A binder for this site on a PilZ domain-containing protein from an Acidobacteriota bacterium faces a chemical problem: greasy side chains lie beside acidic ones, and covering the first risks cutting the second off from water. The binder here is a nanobody, with three binding loops, CDR1 to CDR3. All structures and binding effects are computed, and none has been checked by experiment.

Target sequence: MSVRSFPASEQRRSKRVVTKIRASVLVNLKGRVERFPCIVVNRSEGGLRLRGSFRLKRGQGVEISFDDDLLTVQCRVRWVGEGEAGLETV

Starting nanobody: QVQLVESGGGLVRTGGSLRLSCAASGSVSKYTTTKWYRQAPGLQREWIATIGNLGNTKYASSVEGRFTGSRENEETVYLYLNNLEPEDTAVYYCEVINVLLGQSYWGQGTQVTVSS

Modelled complex:
Amino acid sequence: MSVRSFPASEQRRSKRVVTKIRASVLVNLKGRVERFPCIVVNRSEGGLRLRGSFRLKRGQGVEISFDDDLLTVQCRVRWVGEGEAGLETV
Amino acid sequence: QVQLVESGGGLVRTGGSLRLSCAASGSVSKYTTTKWYRQAPGLQREWIATIGNLGNTKYASSVEGRFTGSRENEETVYLYLNNLEPEDTAVYYCEVINVLLGQSYWGQGTQVTVSS
């Protein structure tokens, strides 16, 4: 039996969780919502780093859907790189 | 510092209904998901429902059509149990998951007993 040494309340103060989670980027393109697969490679309360084949622009509003958890996170694109993007949660 | 309390369990006859609640105290992120589980004596804990942050839901096939989840707000979720059968007898637990922080919180559970 492994005893947890870290209280649950202290865990939510973590600055950033490094993990890889399958998700989808939901983008409104001229009134139509388009869904693109992605991998969330870094996450925190205030931000997400995504990897995937998508075309995002700095300042763009998007939603990130974590389908297994039925979670939808509203975000704004902060930076775009080759095959990656950094988002701020709203 | 987030504490969950499940409530609403009790003894009901077959065919009866109950409303369970999962209430969080403390600061709860708007980006959380709530899941319901149950555990009958001698069995493994079984996932039965997920209620997302926008109120969308999904269910295990064993309860779909009879159980309905709803989200009142960021702190409180309900699970309506309808057409209950003796096989639904279990302790029911809620789990609140902050996916962005990788944290989950559990309540102590509420007993549901369905008599013939």

Numbering runs sequentially along each chain, without an antibody scheme. Each step makes one or more substitutions in the binder's working design, which is replaced only when predicted binding improves.

## Step 1: Position 57

Binder Thr57, in CDR2, grazes target Leu70. Does Thr57 to Ser compromise predicted binding?

No, it roughly matches the working design. Serine grazes the same leucine, so the lost methyl probably contributes little.

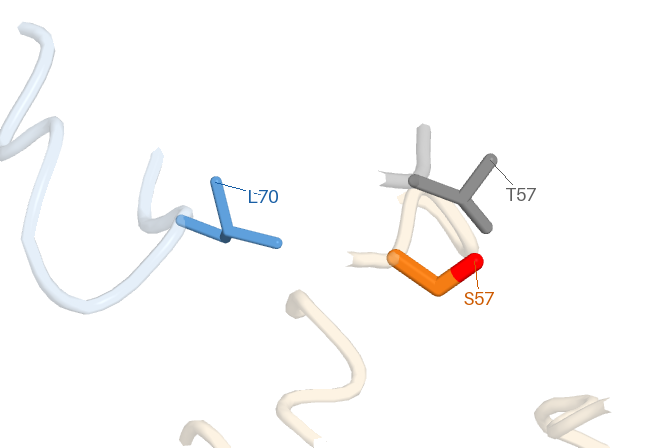
Thr57 to Ser near target Leu70, with the old side chain gray, the new one orange and target residues blue. Only one of the repeated predictions is pictured each time, with dashes for its possible hydrogen bonds; the text counts only contacts that most of the models share.

## Step 2: Positions 31 and 100

Binder Tyr31, in CDR1, packs against target Val73 and hydrogen-bonds to the Gln74 and Val90 backbones. Binder Leu100, in CDR3, contacts target Glu45 and Val73. Do Tyr31 to Ser and Leu100 to Tyr improve predicted binding?

No, it is far worse. The binder shifts, Ser31 loses tyrosine's hydrogen bonds, and Tyr100 meets target Ser44, Glu45, Leu48 and Thr89. Binder Lys30 and Lys58 also lose hydrogen bonds. Either substitution could be responsible.

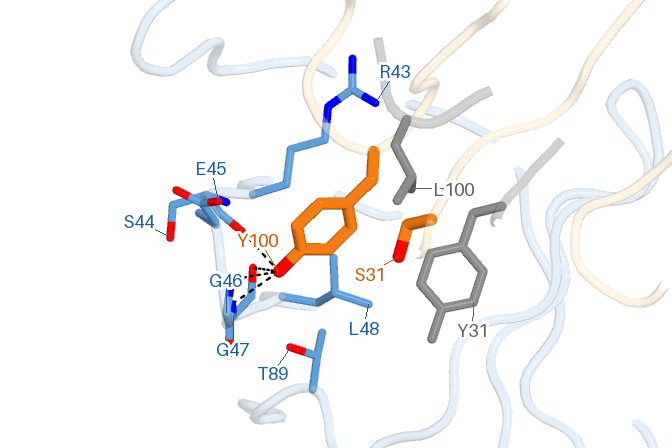
Leu100 to Tyr and Tyr31 to Ser, with target Ser44, Glu45, Leu48 and Thr89.

## Step 3: Positions 31, 99 and 102

Binder Val99 touches target Phe66, Asp69 and Leu71, with a backbone hydrogen bond to Arg43. Binder Gly102 skims target Val17 and Arg43, while Tyr31 is bonded as before. Do Tyr31 to Thr, Val99 to Asp and Gly102 to Tyr hurt predicted binding?

Yes, severely. In a shifted pose, Tyr102 reaches target Val17, but Thr31 keeps only its Val73 contact and Asp99 sits near target Asp69. Charge repulsion and lost hydrogen bonds may both contribute.

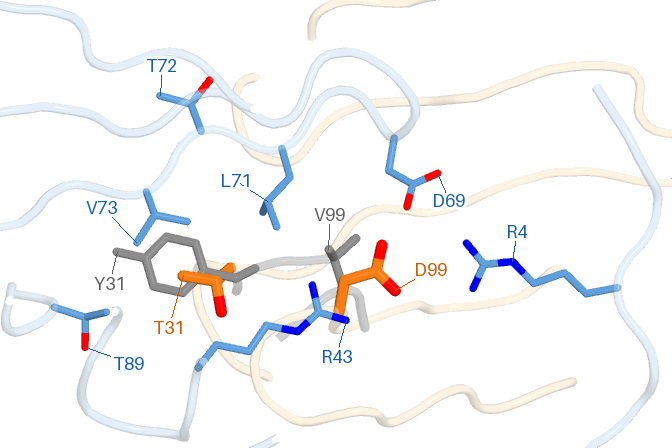
Val99 to Asp and Tyr31 to Thr, with target Arg43, Asp69, Leu71 and Val73.

## Step 4: Positions 31, 50 and 52

Binder Tyr31 rests on target Val73, Thr50 lies against target Leu70, and Gly52 brushes target Asp69 and Leu70. Do Tyr31 to Ala, Thr50 to Ile and Gly52 to Ala bring stronger predicted binding?

No, it weakens greatly. No reliable pose emerges, so contacts cannot explain the loss.

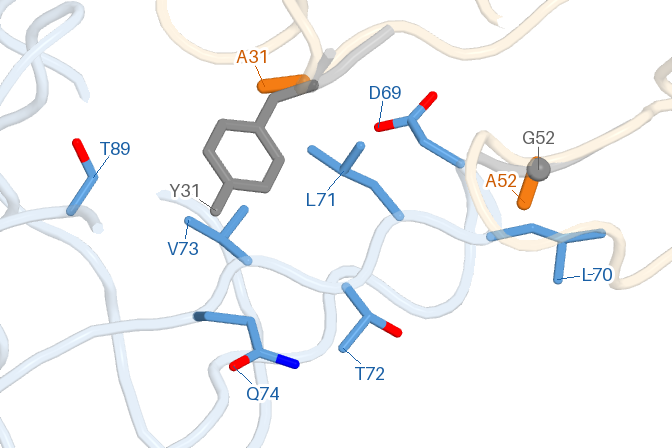
Tyr31 to Ala and Gly52 to Ala, overlaid near target Asp69, Leu70 and Val73.

## Step 5: Position 31

Binder Tyr31 still touches target Val73 and bonds to the target backbone. Does Tyr31 to His compromise predicted binding?

No, it is an improvement and joins the working design. The pose shifts, and His31 hydrogen-bonds to target Glu45 while packing against Leu71 and Val73. Binder Thr33 and Leu100 also reach target Leu71. The compact polar ring probably allows a closer fit.

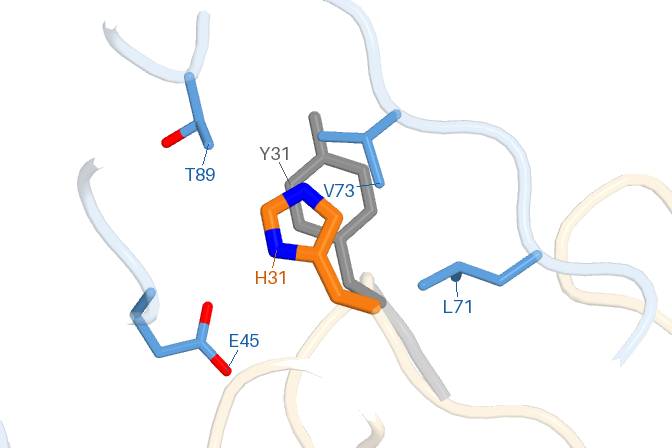
Tyr31 to His, with target Glu45, Leu71, Val73 and Thr89.

## Step 6: Position 54

Binder Leu54 leans on target Thr72. Does Leu54 to Arg improve predicted binding?

No, it stays about the same. Arginine keeps that contact and adds a salt bridge to target Glu63, whose benefit may be offset by the cost of shedding water.

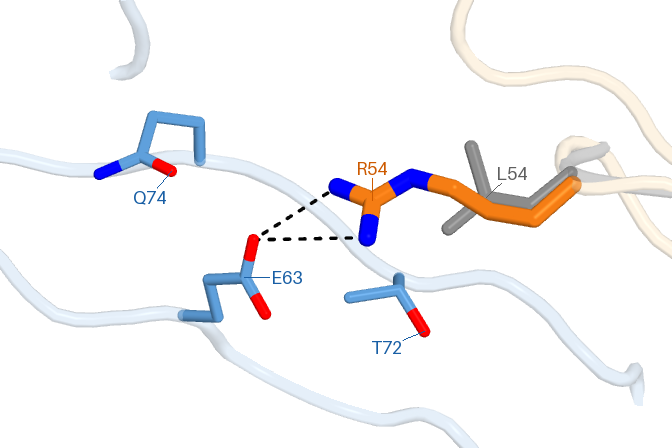
Leu54 to Arg, with target Glu63, Thr72 and Gln74.

## Step 7: Positions 30 and 99

Binder Lys30 hydrogen-bonds to the target's Val90 backbone, and Val99 sits against target Phe66, Asp69 and Leu71. Do Lys30 to Ile and Val99 to His hurt predicted binding?

Yes, they do. Ile30 makes no lasting contact, and both His99 and binder Leu100 lose touch with target Phe66. The missing bond, poorer packing or both could explain it.

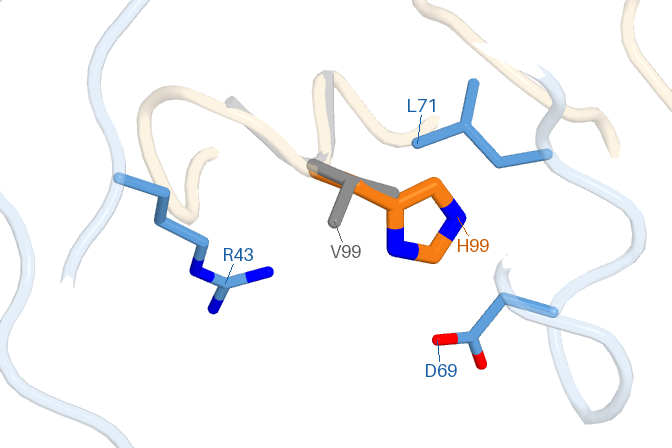
Val99 to His, with target Arg43, Asp69 and Leu71.

## Step 8: Positions 52, 99 and 100

Binder Gly52 skims target Leu70, while Val99 and Leu100 both cover target Phe66 and Leu71. Do Gly52 to Ile, Val99 to Asp and Leu100 to Tyr bring stronger predicted binding?

No, it falls sharply, with no dependable pose. Crowding or an ill-placed charge is plausible, but no contacts confirm either.

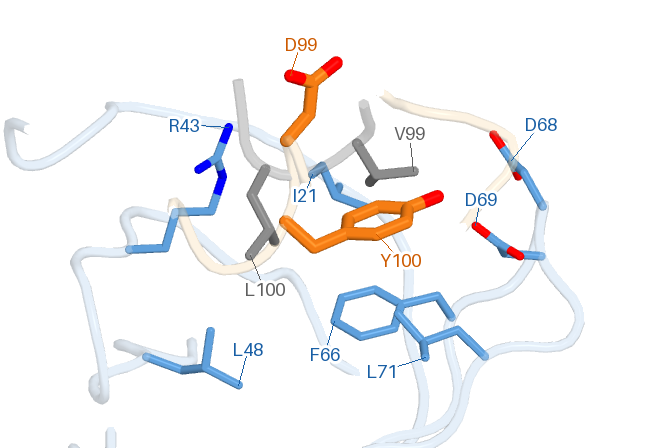
Leu100 to Tyr and Val99 to Asp, with target Arg43, Phe66, Asp69 and Leu71.

## Step 9: Position 56

Binder Asn56 packs against target Leu70. Does Asn56 to Thr compromise predicted binding?

No, the two are about level. Threonine touches the leucine only lightly, suggesting that this contact matters little.

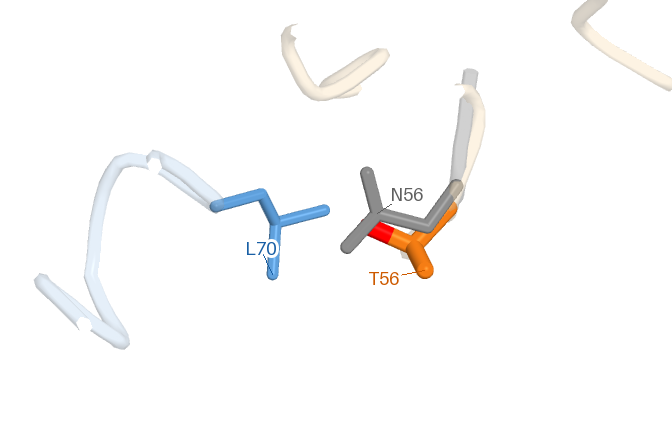
Asn56 to Thr beside target Leu70.

## Step 10: Position 101

Binder Leu101 rests against target Glu45. Does Leu101 to Trp improve predicted binding?

No, it gets worse. Tryptophan keeps that contact, but binder Val99 loses target Phe66. The bulky ring may nudge CDR3 out of place.

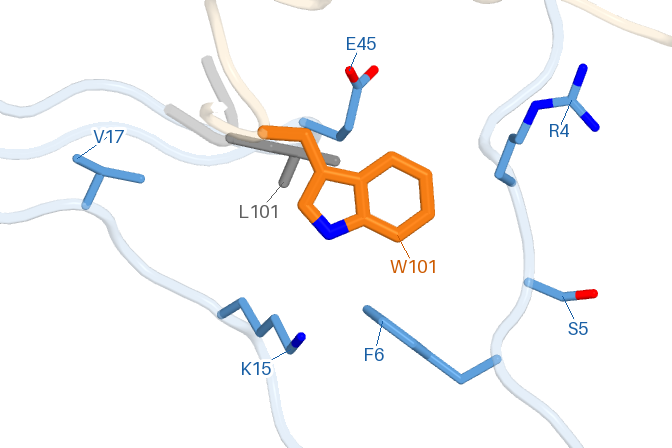
Leu101 to Trp, with target Lys15, Val17 and Glu45.

## Step 11: Positions 56 and 99

Binder Asn56 contacts target Leu70, and Val99 meets target Phe66, Asp69 and Leu71. Do Asn56 to Thr and Val99 to Leu hurt predicted binding?

No, they help, and both are carried forward. Thr56 just brushes target Leu70, while Leu99 retains valine's contacts and reaches target Ile21. Since Thr56 alone made little difference, leucine's longer hydrophobic reach is the likely cause.

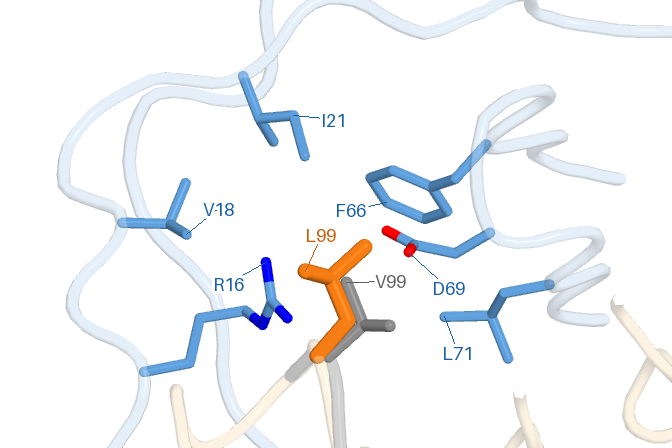
Val99 to Leu, with target Ile21, Phe66, Asp69 and Leu71.

## Step 12: Positions 54, 101 and 102

Binder Leu54 contacts target Thr72, Leu101 contacts target Glu45, and Gly102 grazes target Val17. Do Leu54 to Arg, Leu101 to Ala and Gly102 to Asp bring stronger predicted binding?

Yes, and all three enter the working design. Arg54 pairs with target Glu63, Ala101 leaves Glu45 and skims Val17, and Asp102 packs against Val17. Arg54 alone was neutral earlier, which hints at the CDR3 substitutions without isolating either.

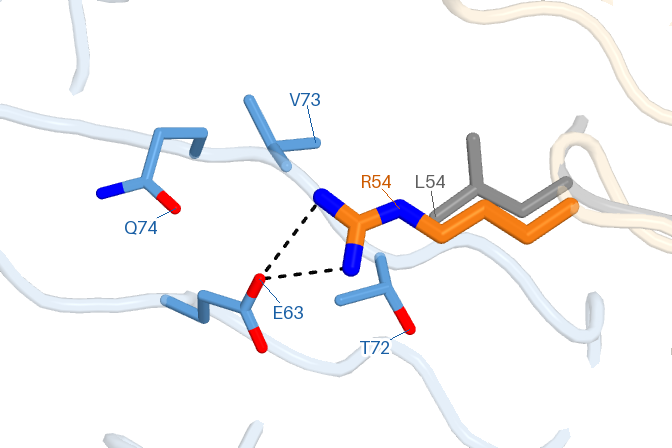
Leu54 to Arg, with target Glu63, Thr72, Val73 and Gln74.

## Step 13: Position 100

Binder Leu100 nestles among target Arg43, Ser44, Glu45, Phe66, Leu71 and Val73. Does Leu100 to Asp compromise predicted binding?

Yes, drastically. The pose shifts, Asp100 merely grazes target Arg13, Lys15, Val17 and Arg43, and binder Asn98 loses its hydrogen bond to target Glu45. A carboxylate probably cannot settle in a greasy pocket bordered by an acid.

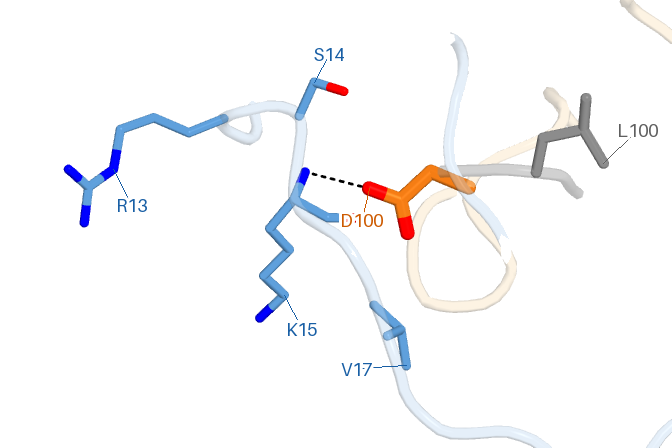
Leu100 to Asp, with target Arg13, Ser14, Lys15 and Val17.

## Step 14: Positions 30, 56 and 97

Binder Lys30 bonds to the target's Val90 backbone, Thr56 brushes target Leu70, and Ile97 has no stable contact. Do Lys30 to Arg, Thr56 to Arg and Ile97 to Phe improve predicted binding?

No, it barely changes. Arg30 keeps the bond, Arg56 forms a salt bridge with target Asp67, and Phe97 meets target Asp69. The added contacts do not explain the flat result.

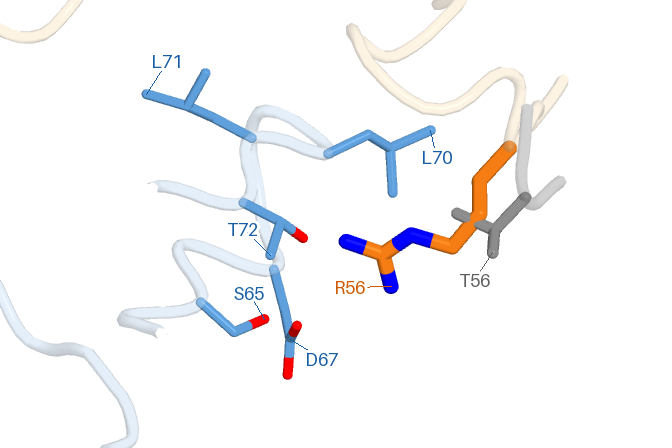
Thr56 to Arg, with target Asp67 and Leu70.

## Step 15: Positions 97 and 100

Binder Ile97 makes no steady contact, while Leu100 occupies the pocket by target Phe66, Leu71 and Val73. Do Ile97 to His and Leu100 to Phe hurt predicted binding?

Yes, it declines. His97 finds no partner, and Phe100 gains target Leu48 and Thr89 but loses Glu45. The ring may fit less comfortably, though His97 could also be responsible.

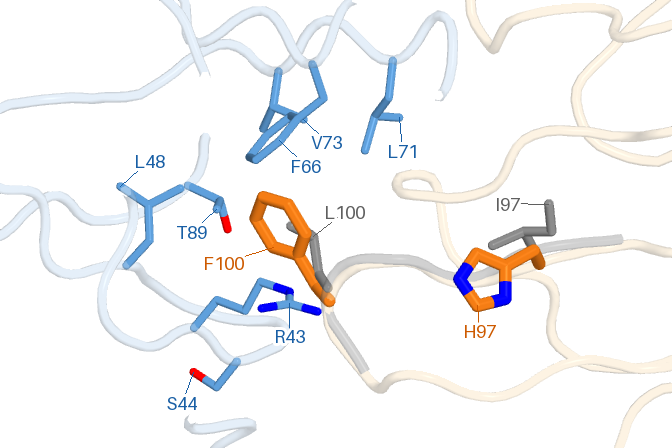
Leu100 to Phe and Ile97 to His, with target Leu48, Phe66, Leu71 and Thr89.

## Step 16: Positions 56 and 102

Binder Thr56 grazes target Leu70, and Asp102 lies on target Val17. Do Thr56 to Ser and Asp102 to Asn bring stronger predicted binding?

No, it roughly matches the working design. Both contacts persist, suggesting that the charge at 102 is dispensable.

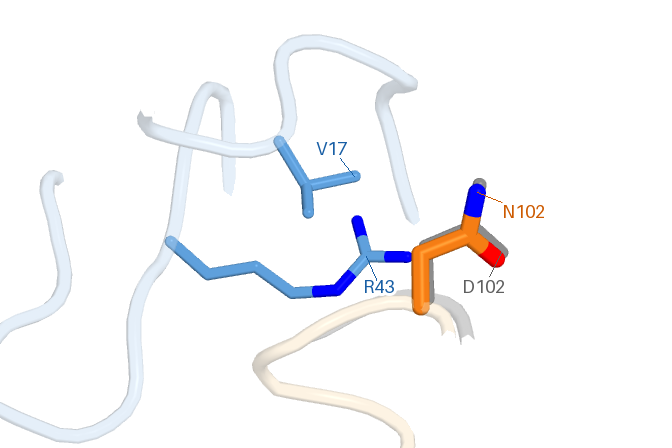
Asp102 to Asn, with target Val17 and Arg43.

## Step 17: Positions 56, 58 and 99

Binder Thr56 and Lys58 touch target Leu70, Lys58 also bonds to the target's Asp68 backbone, and Leu99 reaches target Ile21. Do Thr56 to Asp, Lys58 to Arg and Leu99 to Val compromise predicted binding?

No, it holds about steady. Val99 loses target Ile21, while Asp56 packs against target Leu70 and Arg58 bonds to the Asp67 backbone instead. These contacts may compensate for the shorter side chain.

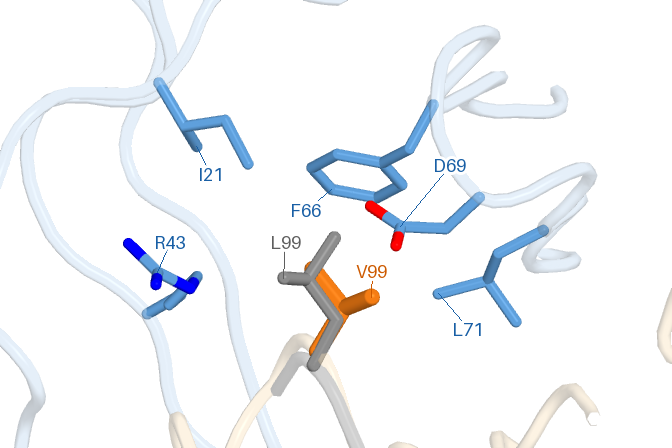
Leu99 to Val, with target Ile21, Phe66, Asp69 and Leu71.

## What the predictions favor

The best design comes from step 12 and is predicted to bind far better than the start, with a confidently modeled interface. It carries His31, Arg54, Thr56, Leu99, Ala101 and Asp102.

Final nanobody: QVQLVESGGGLVRTGGSLRLSCAASGSVSKHTTTKWYRQAPGLQREWIATIGNRGTTKYASSVEGRFTGSRENEETVYLYLNNLEPEDTAVYYCEVINLLADQSYWGQGTQVTVSS

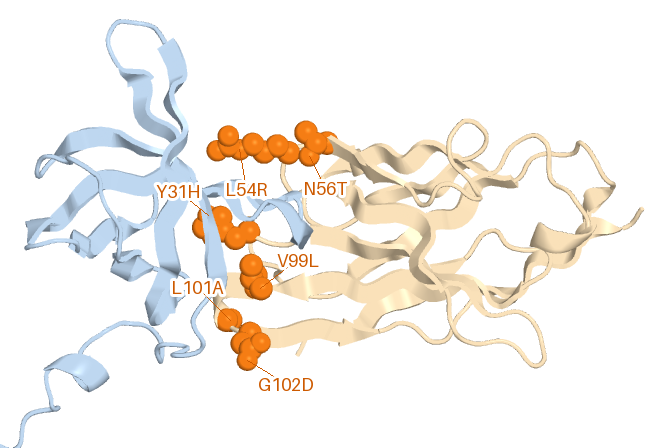
The final complex, with the target pale blue, the binder pale orange and the substituted side chains as orange spheres.

The predictions favor aliphatic side chains at binder positions 99 and 100, ideally leucines, covering target Ile21, Phe66, Leu71 and Val73. At 31 they favor histidine, which finally rests on target Val73 and Thr89 while binder Ser29 and Asn98 hydrogen-bond to target Glu45. Binder Lys30, Thr33, Asn53 and Lys58 supply hydrogen bonds to the target backbone. Binder positions 54, 56 and 57 appear tolerant, and added salt bridges bring no clear gain.

The clearest things to avoid in the binder are aspartate at 100 and tryptophan at 101. Small residues at 31, larger ones at 52, aspartate or histidine at 99 and aromatic rings at 100 also accompany weaker predicted binding, though each is tested only alongside other substitutions.